The target was a bacterial oxidoreductase of the short-chain dehydrogenase/reductase (SDR) family. Its binding site consisted mainly of loops, bordered by helices, and mixed glycine-rich stretches with hydrophobic patches and charged side chains.

Target sequence: MSSVGGRPCAHADAKSSGEGHMDLKLKDRVAIVTGAASGLGRSIAGVLHEEGCRLLLADINEAGLLETAADLKTENRKPETIAVDVRSFEQCRAMVERAIDVHGQVDILVNSAGIGGPLSFFAETQPSDWRDLIEINLVGVMNCCRAVTDHMIERRYGKIVSLASEAGKANEKRLVVYGTTKGGVISLTRGLAVELGRFGINVNAVCPGVTHTPMTAYLTEEIEREAVKFYPLGRLGQPEDISPLVAFLASDLSSWITGQAISVNGGFGRA

The starting design was a 77-residue minibinder that met this site with two helices: SVPNALLSPEQQVAREKREQELQDKEEELYPVVDFYRRYHLSAIENGDSQELVEYYEDRKNRVLDLMQEIYKAIKAL

This is the structural model for those sequences.
């Protein structure tokens, strides 16, 4: 260091004002969150709201959306809602049009809507069992992406973050169809990142690990007691271990990350 | 199950809430299957006893069985 007795530089002034802490710069960014009526989609909506995003919350479950919106109400920012079945491209288009109408633009799309499928061995499944799973988990994500793409291209800006699964990376007995849909989301993420990067659009996926919730408490408590054996970090996750990565990927601070499927799992799955 | 058109608004809301609760529970269990899958594989790679190897596979299958019951409950709505 060759700083010799001179006045502190302008950075010293920034340090005293608190401007030295990281800011995701999400204030006033407009985010659509599908699957926002509950679960991780609700948690993600919460983090984006706390960062100052203006939200359009989408889900087929309108009552659940109203609950999420009520939980997130603040003084001067109230999340907008729209009931959407992601299997319908027309409804996904209406969702994007609504966001543009009420918020002026769409900066961020979070694809969190999804369902589980048959938990049978593949040879014991029937094609009729696959339809809704494929239509919601894969085609629904494609529909939402397609609905927002022209707008993001025209603006030369966008962040698309989709929830995938470890089952999409390394599939498993009795999860073959589900894992296929999540593998499709990972592949879609990669392909859209290649096509849309020249327009300043980032496209990424997140694969969550086990989180401690009241709904799974009896299983997670057992696993928690042995967590030092299973997770290198010695604990299970919480919803707040997952949603900050989604917020980071929705921000300009991650602008050089695209086409990735990132696991957030305490180090358990390393690929 | 009863078509939505035959349900009162209150009944439709209750069905939607129940479906969402079951879907959330089911979704949260997918990472648990992966957790036991990896531990099962680790036990095999480490040369652990057959009893321990089978224990972890049984744990995985127990989670899958629970998820199948949740899936069936969703389909019955």
């Amino acid at each position: 260091m060759s700083s010799v007795g001179g006045r502190p530089c302008a950075h010293a002034d920034a340090k005293s004002s608190g401007e030295g802490h990281m800011d995701l710069k999400l204030k006033d960014r407009v985010a659509i969150v599908t699957g926002a009526a509950s679960g991780l989609g609700r948690s993600i909506a919460g983090v984006l709201h706390e960062e100052g995003c203006r939200l359009l919350l989408a889900d087929i479950n309108e009552a659940g959306l109203l609950e999420t919106a009520a939980d997130l109400k603040t003084e001067n920012r109230k999340p907008e809602t729209i009931a959407v079945d992601v299997r319908s491209f027309e409804q996904c288009r209406a969702m994007v049009e609504r966001a543009i109408d009420v918020h002026g633009q769409v900066d961020i799309l979070v694809n969190s809507a999804g369902i589980g499928g048959p938990l049978s061995f593949f040879a014991e499944t029937q094609p009729s069992d696959w339809r809704d799973l494929i239509e919601i988990n894969l085609v629904g994500v494609m529909n939402c992406c397609r609905a927002v793409t022209d707008h993001m291209i025209e603006r030369r800006y966008g962040k698309i973050v989709s929830l995938a699964s470890e089952a999409g990376k390394a599939n498993e007995k009795r999860l073959v169809v589900y894992g296929t849909t999540k593998g499709g989301v990972i592949s879609l993420t990669r392909g859209l990142a290649v096509e849309l990067g020249r327009f300043g659009i980032n496209v990424n996926a997140v694969c969550p690990g086990v989180t401690h919730t009241p709904m799974t408490a009896y299983l997670t408590e057992e696993i928690e007691r042995e967590a030092v054996k299973f997770y290198p970090l010695g604990r299970l996750g919480q919803p707040e271990d997952i949603s900050p990565l989604v917020a980071f990927l929705a921000s300009d601070l991650s602008s050089w990350i695209t086409g990735q499927a990132i696991s957030v799992n305490g180090g358990f799955g390393r690929a | 199950s009863v078509p939505n058109a035959l349900l009162s608004p209150e009944q439709q809301v209750a069905r939607e809430k129940r479906e969402q609760e079951l879907q959330d529970k089911e979704e949260e269990l997918y990472p648990v299957v992966d957790f036991y899958r990896r531990y099962h594989l680790s036990a095999i790679e480490n040369g652990d006893s057959q009893e321990l190897v089978e224990y972890y596979e049984d744990r995985k299958n127990r989670v899958l069985d629970l998820m199948q019951e949740i899936y069936k409950a969703i389909k019955a709505l």

All structures and outcomes described here were computed, and none was measured in the laboratory. Each trial was built on, and compared with, the best design up to that point, called the parent.

The first trial, R37N, replaced an arginine in binder helix 1 that lay against target Glu172. The variant ranked worse than the parent and was set aside. It could not be placed reliably on the target, so its contacts were unknown. A long, positively charged side chain probably suited this acidic neighbour better than a short, neutral amide.

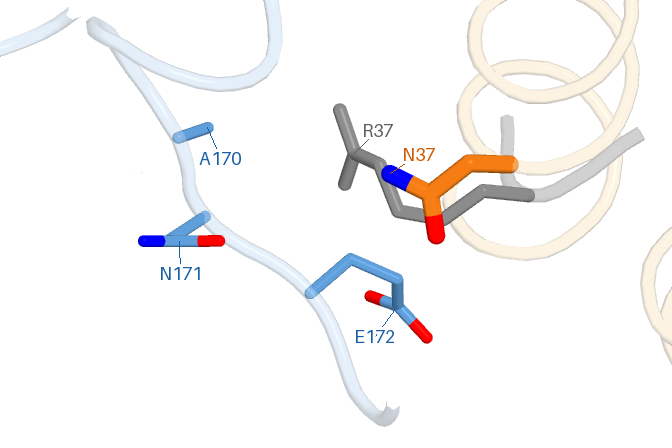
Binder mutation R37N, with the old side chain in gray, the new one in orange, and target Ala170, Asn171 and Glu172 in blue. Dashes in these pictures mark polar contacts in a single prediction; the text counts only contacts that most of the models share.

Trial 2 introduced Q68F in helix 2, where the binder's glutamine rested on target Leu119 and hydrogen-bonded to its backbone. The mutation was predicted to impair binding severely and was discarded. No dependable model of the complex emerged. Phenylalanine cannot supply that hydrogen bond, and its ring may also have been too bulky for the space beside the loop.

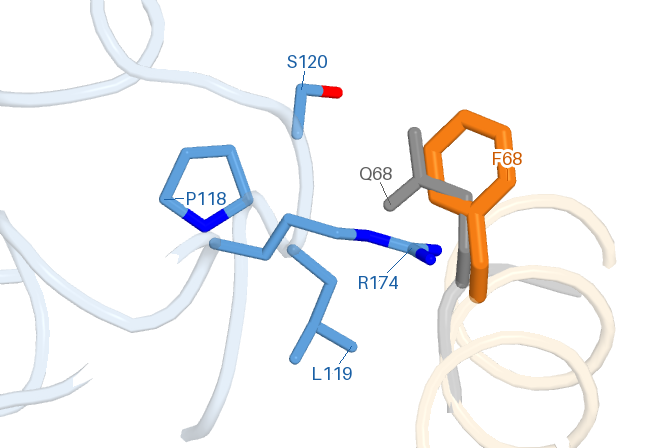
Binder mutation Q68F beside target Pro118, Leu119, Ser120 and Arg174.

In trial 3, R38Q removed a binder arginine that formed a salt bridge with target Glu166 and leaned on target Phe268 and Gly269. The ranking was essentially unchanged, and the parent was retained. Glutamine gave up the salt bridge but still reached Phe268 and Gly269. Elsewhere, binder Gln20 gained a hydrogen bond to target Asn61, and binder Glu57 paired with target Lys173. The original bridge may have contributed little, or these gains may have offset its loss.

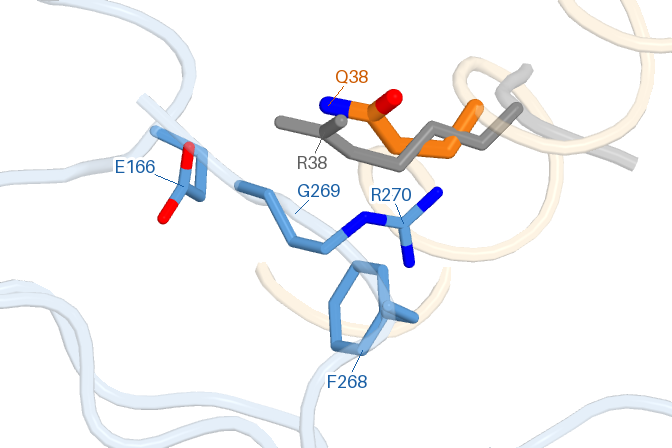
Binder mutation R38Q with target Glu166, Phe268, Gly269 and Arg270.

Trial 4 combined P31M, R38N and Y71S. In the parent, binder Pro31 sat against target Gly209 and Val210, Arg38 made the contacts just described, and Tyr71 covered target Gly117, Pro118 and Leu119. The variant underperformed by a wide margin in silico and was dropped. Its position on the target was uncertain. Methionine may have crowded a place that fitted the compact proline, and serine could hardly replace a broad aromatic surface, but the trial did not separate the three mutations.

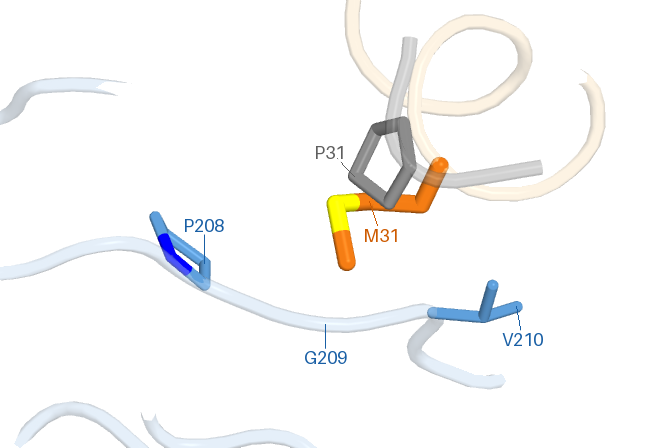
Binder mutation P31M near target Pro208, Gly209 and Val210, with the variant superimposed on the parent's pose.

Trial 5, D34E, lengthened a binder aspartate that touched target Glu166 despite their shared negative charge. This change was expected to hurt binding, so the aspartate stayed. The modelling gave no trustworthy arrangement to inspect. One possibility is that the extra methylene added bulk in a confined spot while doing nothing to relieve the repulsion.

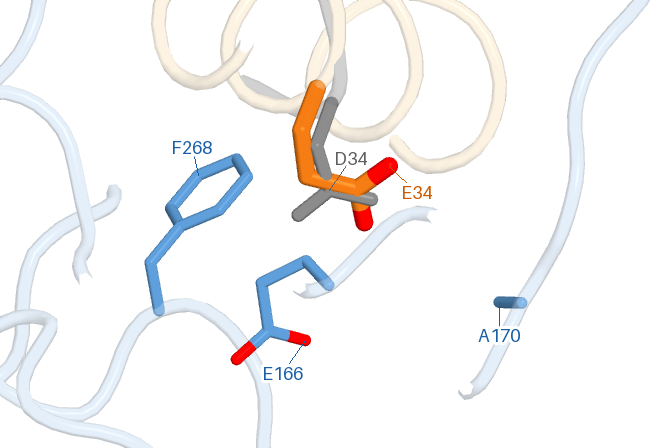
Binder mutation D34E next to target Glu166, Ala170 and Phe268.

In trial 6, Y39L exchanged a helix 1 tyrosine that contacted target Phe230. The modelled interaction became much stronger, and the variant became the parent. Leucine kept the contact with Phe230 and also reached target Phe268. Nearby, binder Phe35 traded target Val210 for Ala227, while binder Leu29 met target Leu219 and binder Gln20 hydrogen-bonded to target Asn61. The smaller, wholly nonpolar side chain probably fitted the two aromatic rings better and let the helix settle against the target.

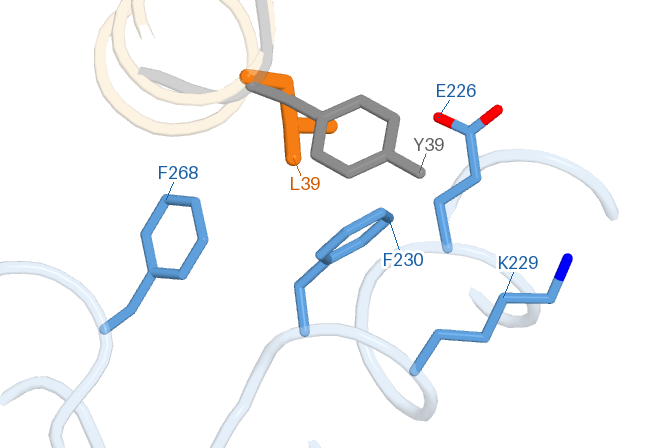
Binder mutation Y39L among target Glu226, Lys229, Phe230 and Phe268.

Trial 7 tested E21W at a binder glutamate that only grazed target Met215. The variant ranked worse and was not kept. Tryptophan did make fuller contact with Met215, and binder Lys17 gained a salt bridge to target Glu67, but binder Leu29 lost its hold on target Leu219. That loss may have outweighed the gains, although the contacts offered no clear explanation.

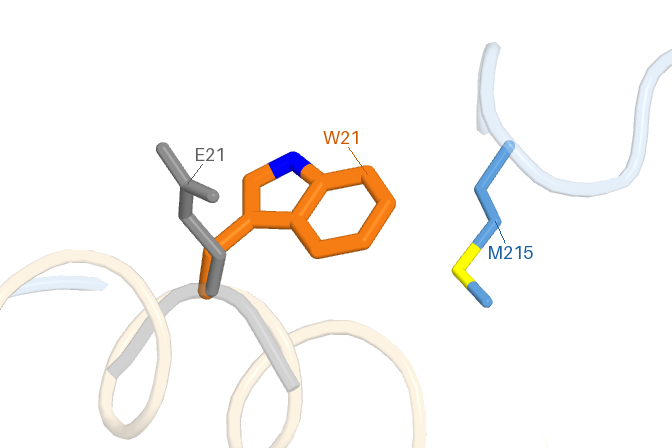
Binder mutation E21W alongside target Met215.

Trial 8, E26L, replaced a binder glutamate lying against target Gly116. It was predicted to improve binding and was carried forward with Y39L. Leucine stayed on Gly116, while binder Gln23 gained a hydrogen bond to that glycine's backbone and a contact with target Ile115. Binder Gln20 now touched target Ala37, although hydrogen bonds from binder Gln20 to target Ser38 and from binder Gln68 to target Ser120 disappeared. A carboxylate is costly to shield from water without a positive partner, so a neutral side chain plausibly suited this uncharged loop better.

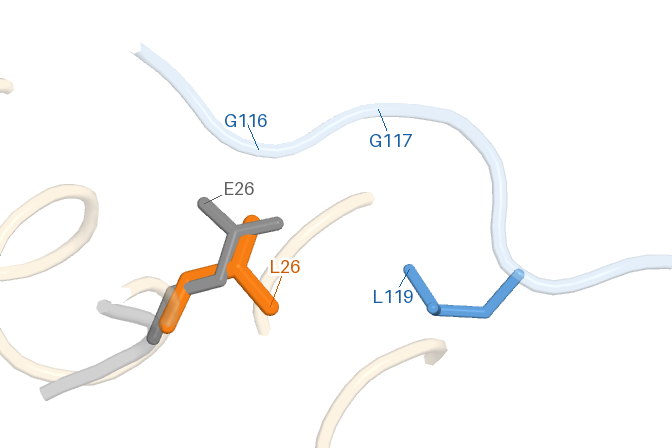
Binder mutation E26L beside target Gly116, Gly117 and Leu119.

In trial 9, L64E altered a helix 2 leucine that nestled against target Arg174 and Leu175. The modelled interaction became much weaker, and the leucine was retained. Glutamate formed a salt bridge with Arg174, but it lost Leu175 and came close to the negative charge of target Glu172. Among other shifts, binder Tyr30 and Tyr71 both lost contact with target Leu119. The new ion pair apparently could not compensate for the repulsion and the loss of hydrophobic packing.

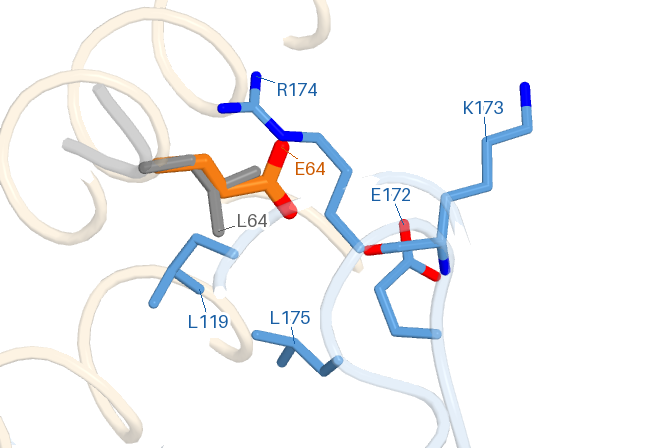
Binder mutation L64E with target Leu119, Glu172, Lys173, Arg174 and Leu175.

Trial 10, L26V, shortened the binder leucine that rested on target Gly116. Predicted binding stayed about the same, and the parent kept Leu26. Valine made only marginal contact with the glycine. This suggested that the earlier gain at this position owed more to removing the glutamate than to any particular fit of leucine.

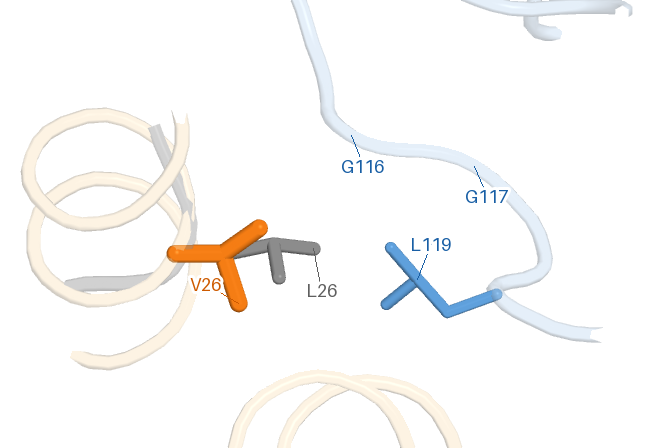
Binder mutation L26V near target Gly116, Gly117 and Leu119.

Trial 11 made E27L, E28A and S42Q together in helix 1. Binder Glu27 had touched target Ile115 and hydrogen-bonded to target Tyr178 and the Gly116 backbone. Binder Glu28 had hydrogen-bonded to target Thr213, and binder Ser42 had no consistent partner on the target. The variant outperformed the parent in silico, and all three mutations were carried forward. Leu27 lay against target Ile115 and Tyr178, Ala28 just brushed target Thr213 and Thr216, and Gln42 lightly touched target Phe230. Binder Tyr55 also gained a hydrogen bond to target Glu226. Removing partly buried charges and adding nonpolar contact may have been worth more than the lost hydrogen bonds, but no single mutation could be credited.

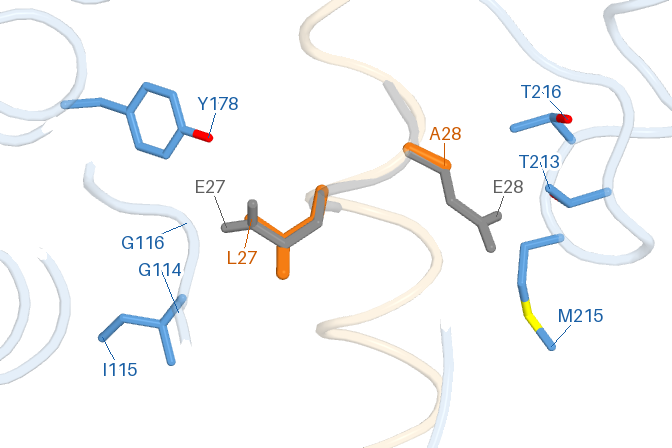
Binder mutations E27L and E28A with target residues including Ile115, Gly116, Tyr178, Thr213 and Thr216.

In trial 12, R37D changed the binder arginine adjoining target Glu172 to aspartate. The mutation was predicted to impair binding and was not adopted. Aspartate still touched Glu172, now setting like charges side by side, and binder Lys60 lost its salt bridge to the same residue. Binder Asp34 also came near Glu172, and binder Arg38 near target Arg270, both like-charged pairs. Because neutral asparagine had also ranked worse, the loss of arginine probably mattered in itself, beyond any added repulsion.

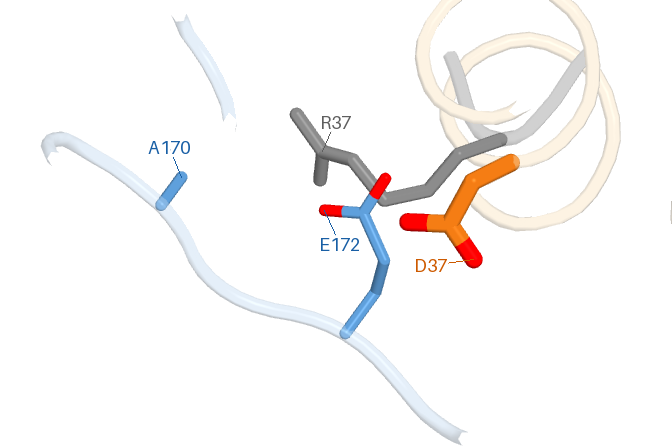
Binder mutation R37D next to target Ala170 and Glu172.

Trial 13 introduced Q20L at a binder glutamine that contacted target Ala37 and Ser38 and hydrogen-bonded to target Asn61. The variant ranked about level with the parent, which was kept. Leucine touched the same residues without the side-chain hydrogen bond, and the backbone of binder Glu16 bonded to Asn61 instead. The position seemed to accept either a polar or a nonpolar side chain of about this size.

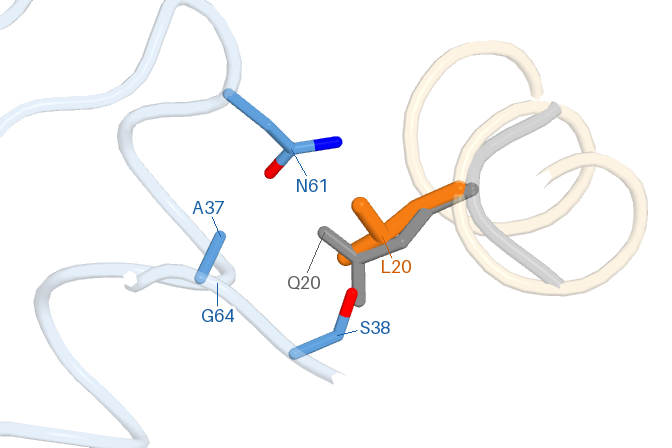
Binder mutation Q20L among target Ala37, Ser38, Asn61 and Gly64.

Trial 14 applied R38N alone, replacing the binder arginine that paired with target Glu166 and lay on target Phe268 and Gly269. It was expected neither to help nor to hurt appreciably, and the arginine remained. Like glutamine, asparagine preserved the packing without the salt bridge. New bridges joined binder Arg37 to target Glu172 and binder Glu45 to target Arg270, perhaps in compensation. Although the parent had since changed, this result pointed to P31M, Y71S or both as the likelier cause of the large decline in trial 4.

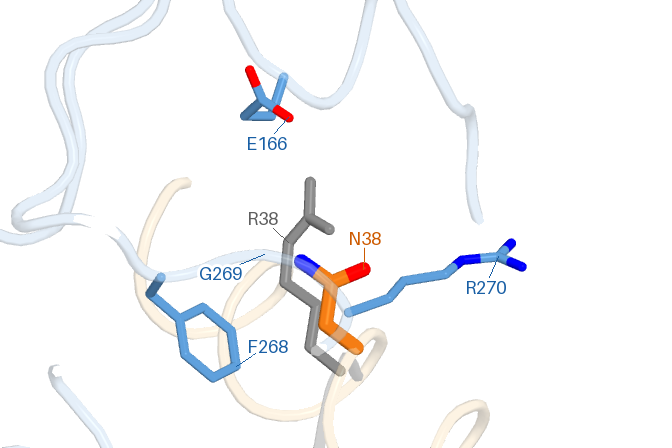
Binder mutation R38N with target Glu166, Phe268, Gly269 and Arg270.

The best design overall came from trial 11 and carried E26L, E27L, E28A, Y39L and S42Q. It ranked far better than the starting design, and its interface was predicted with confidence.

Its sequence was: SVPNALLSPEQQVAREKREQELQDKLLALYPVVDFYRRLHLQAIENGDSQELVEYYEDRKNRVLDLMQEIYKAIKAL

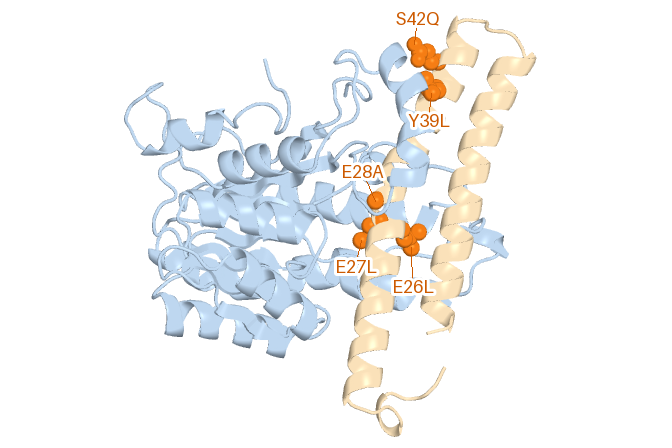
The whole final complex, with the target in pale blue, the binder in pale orange, and side chains that differ from the starting design as orange spheres.

Taken together, the predictions favored a largely nonpolar contact face on binder helix 1. They preferred leucine to tyrosine at position 39, against target Phe230 and Phe268, and an aliphatic residue to glutamate at position 26, beside target Gly116. Binder Leu27, Ala28 and Gln42 were favored as a group. Binder Tyr30, Val32, Val33 and Phe35 also lay on hydrophobic parts of the target but were never varied. On helix 2, the predictions favored hydrophobic Leu64 against target Arg174 and Leu175, and Gln68 as a hydrogen-bond partner for the backbone of target Leu119.

Near target Glu172, the predictions favored keeping binder Arg37 and avoiding acidic side chains at positions 37 and 64. They also disfavored glutamate at position 34, tryptophan at 21 and phenylalanine at 68, and they supported keeping compact Pro31 and aromatic Tyr71, although these two were only changed together. Binder positions 20 and 38 allowed more freedom: leucine at the former and either amide at the latter preserved the packing and left predicted binding about the same.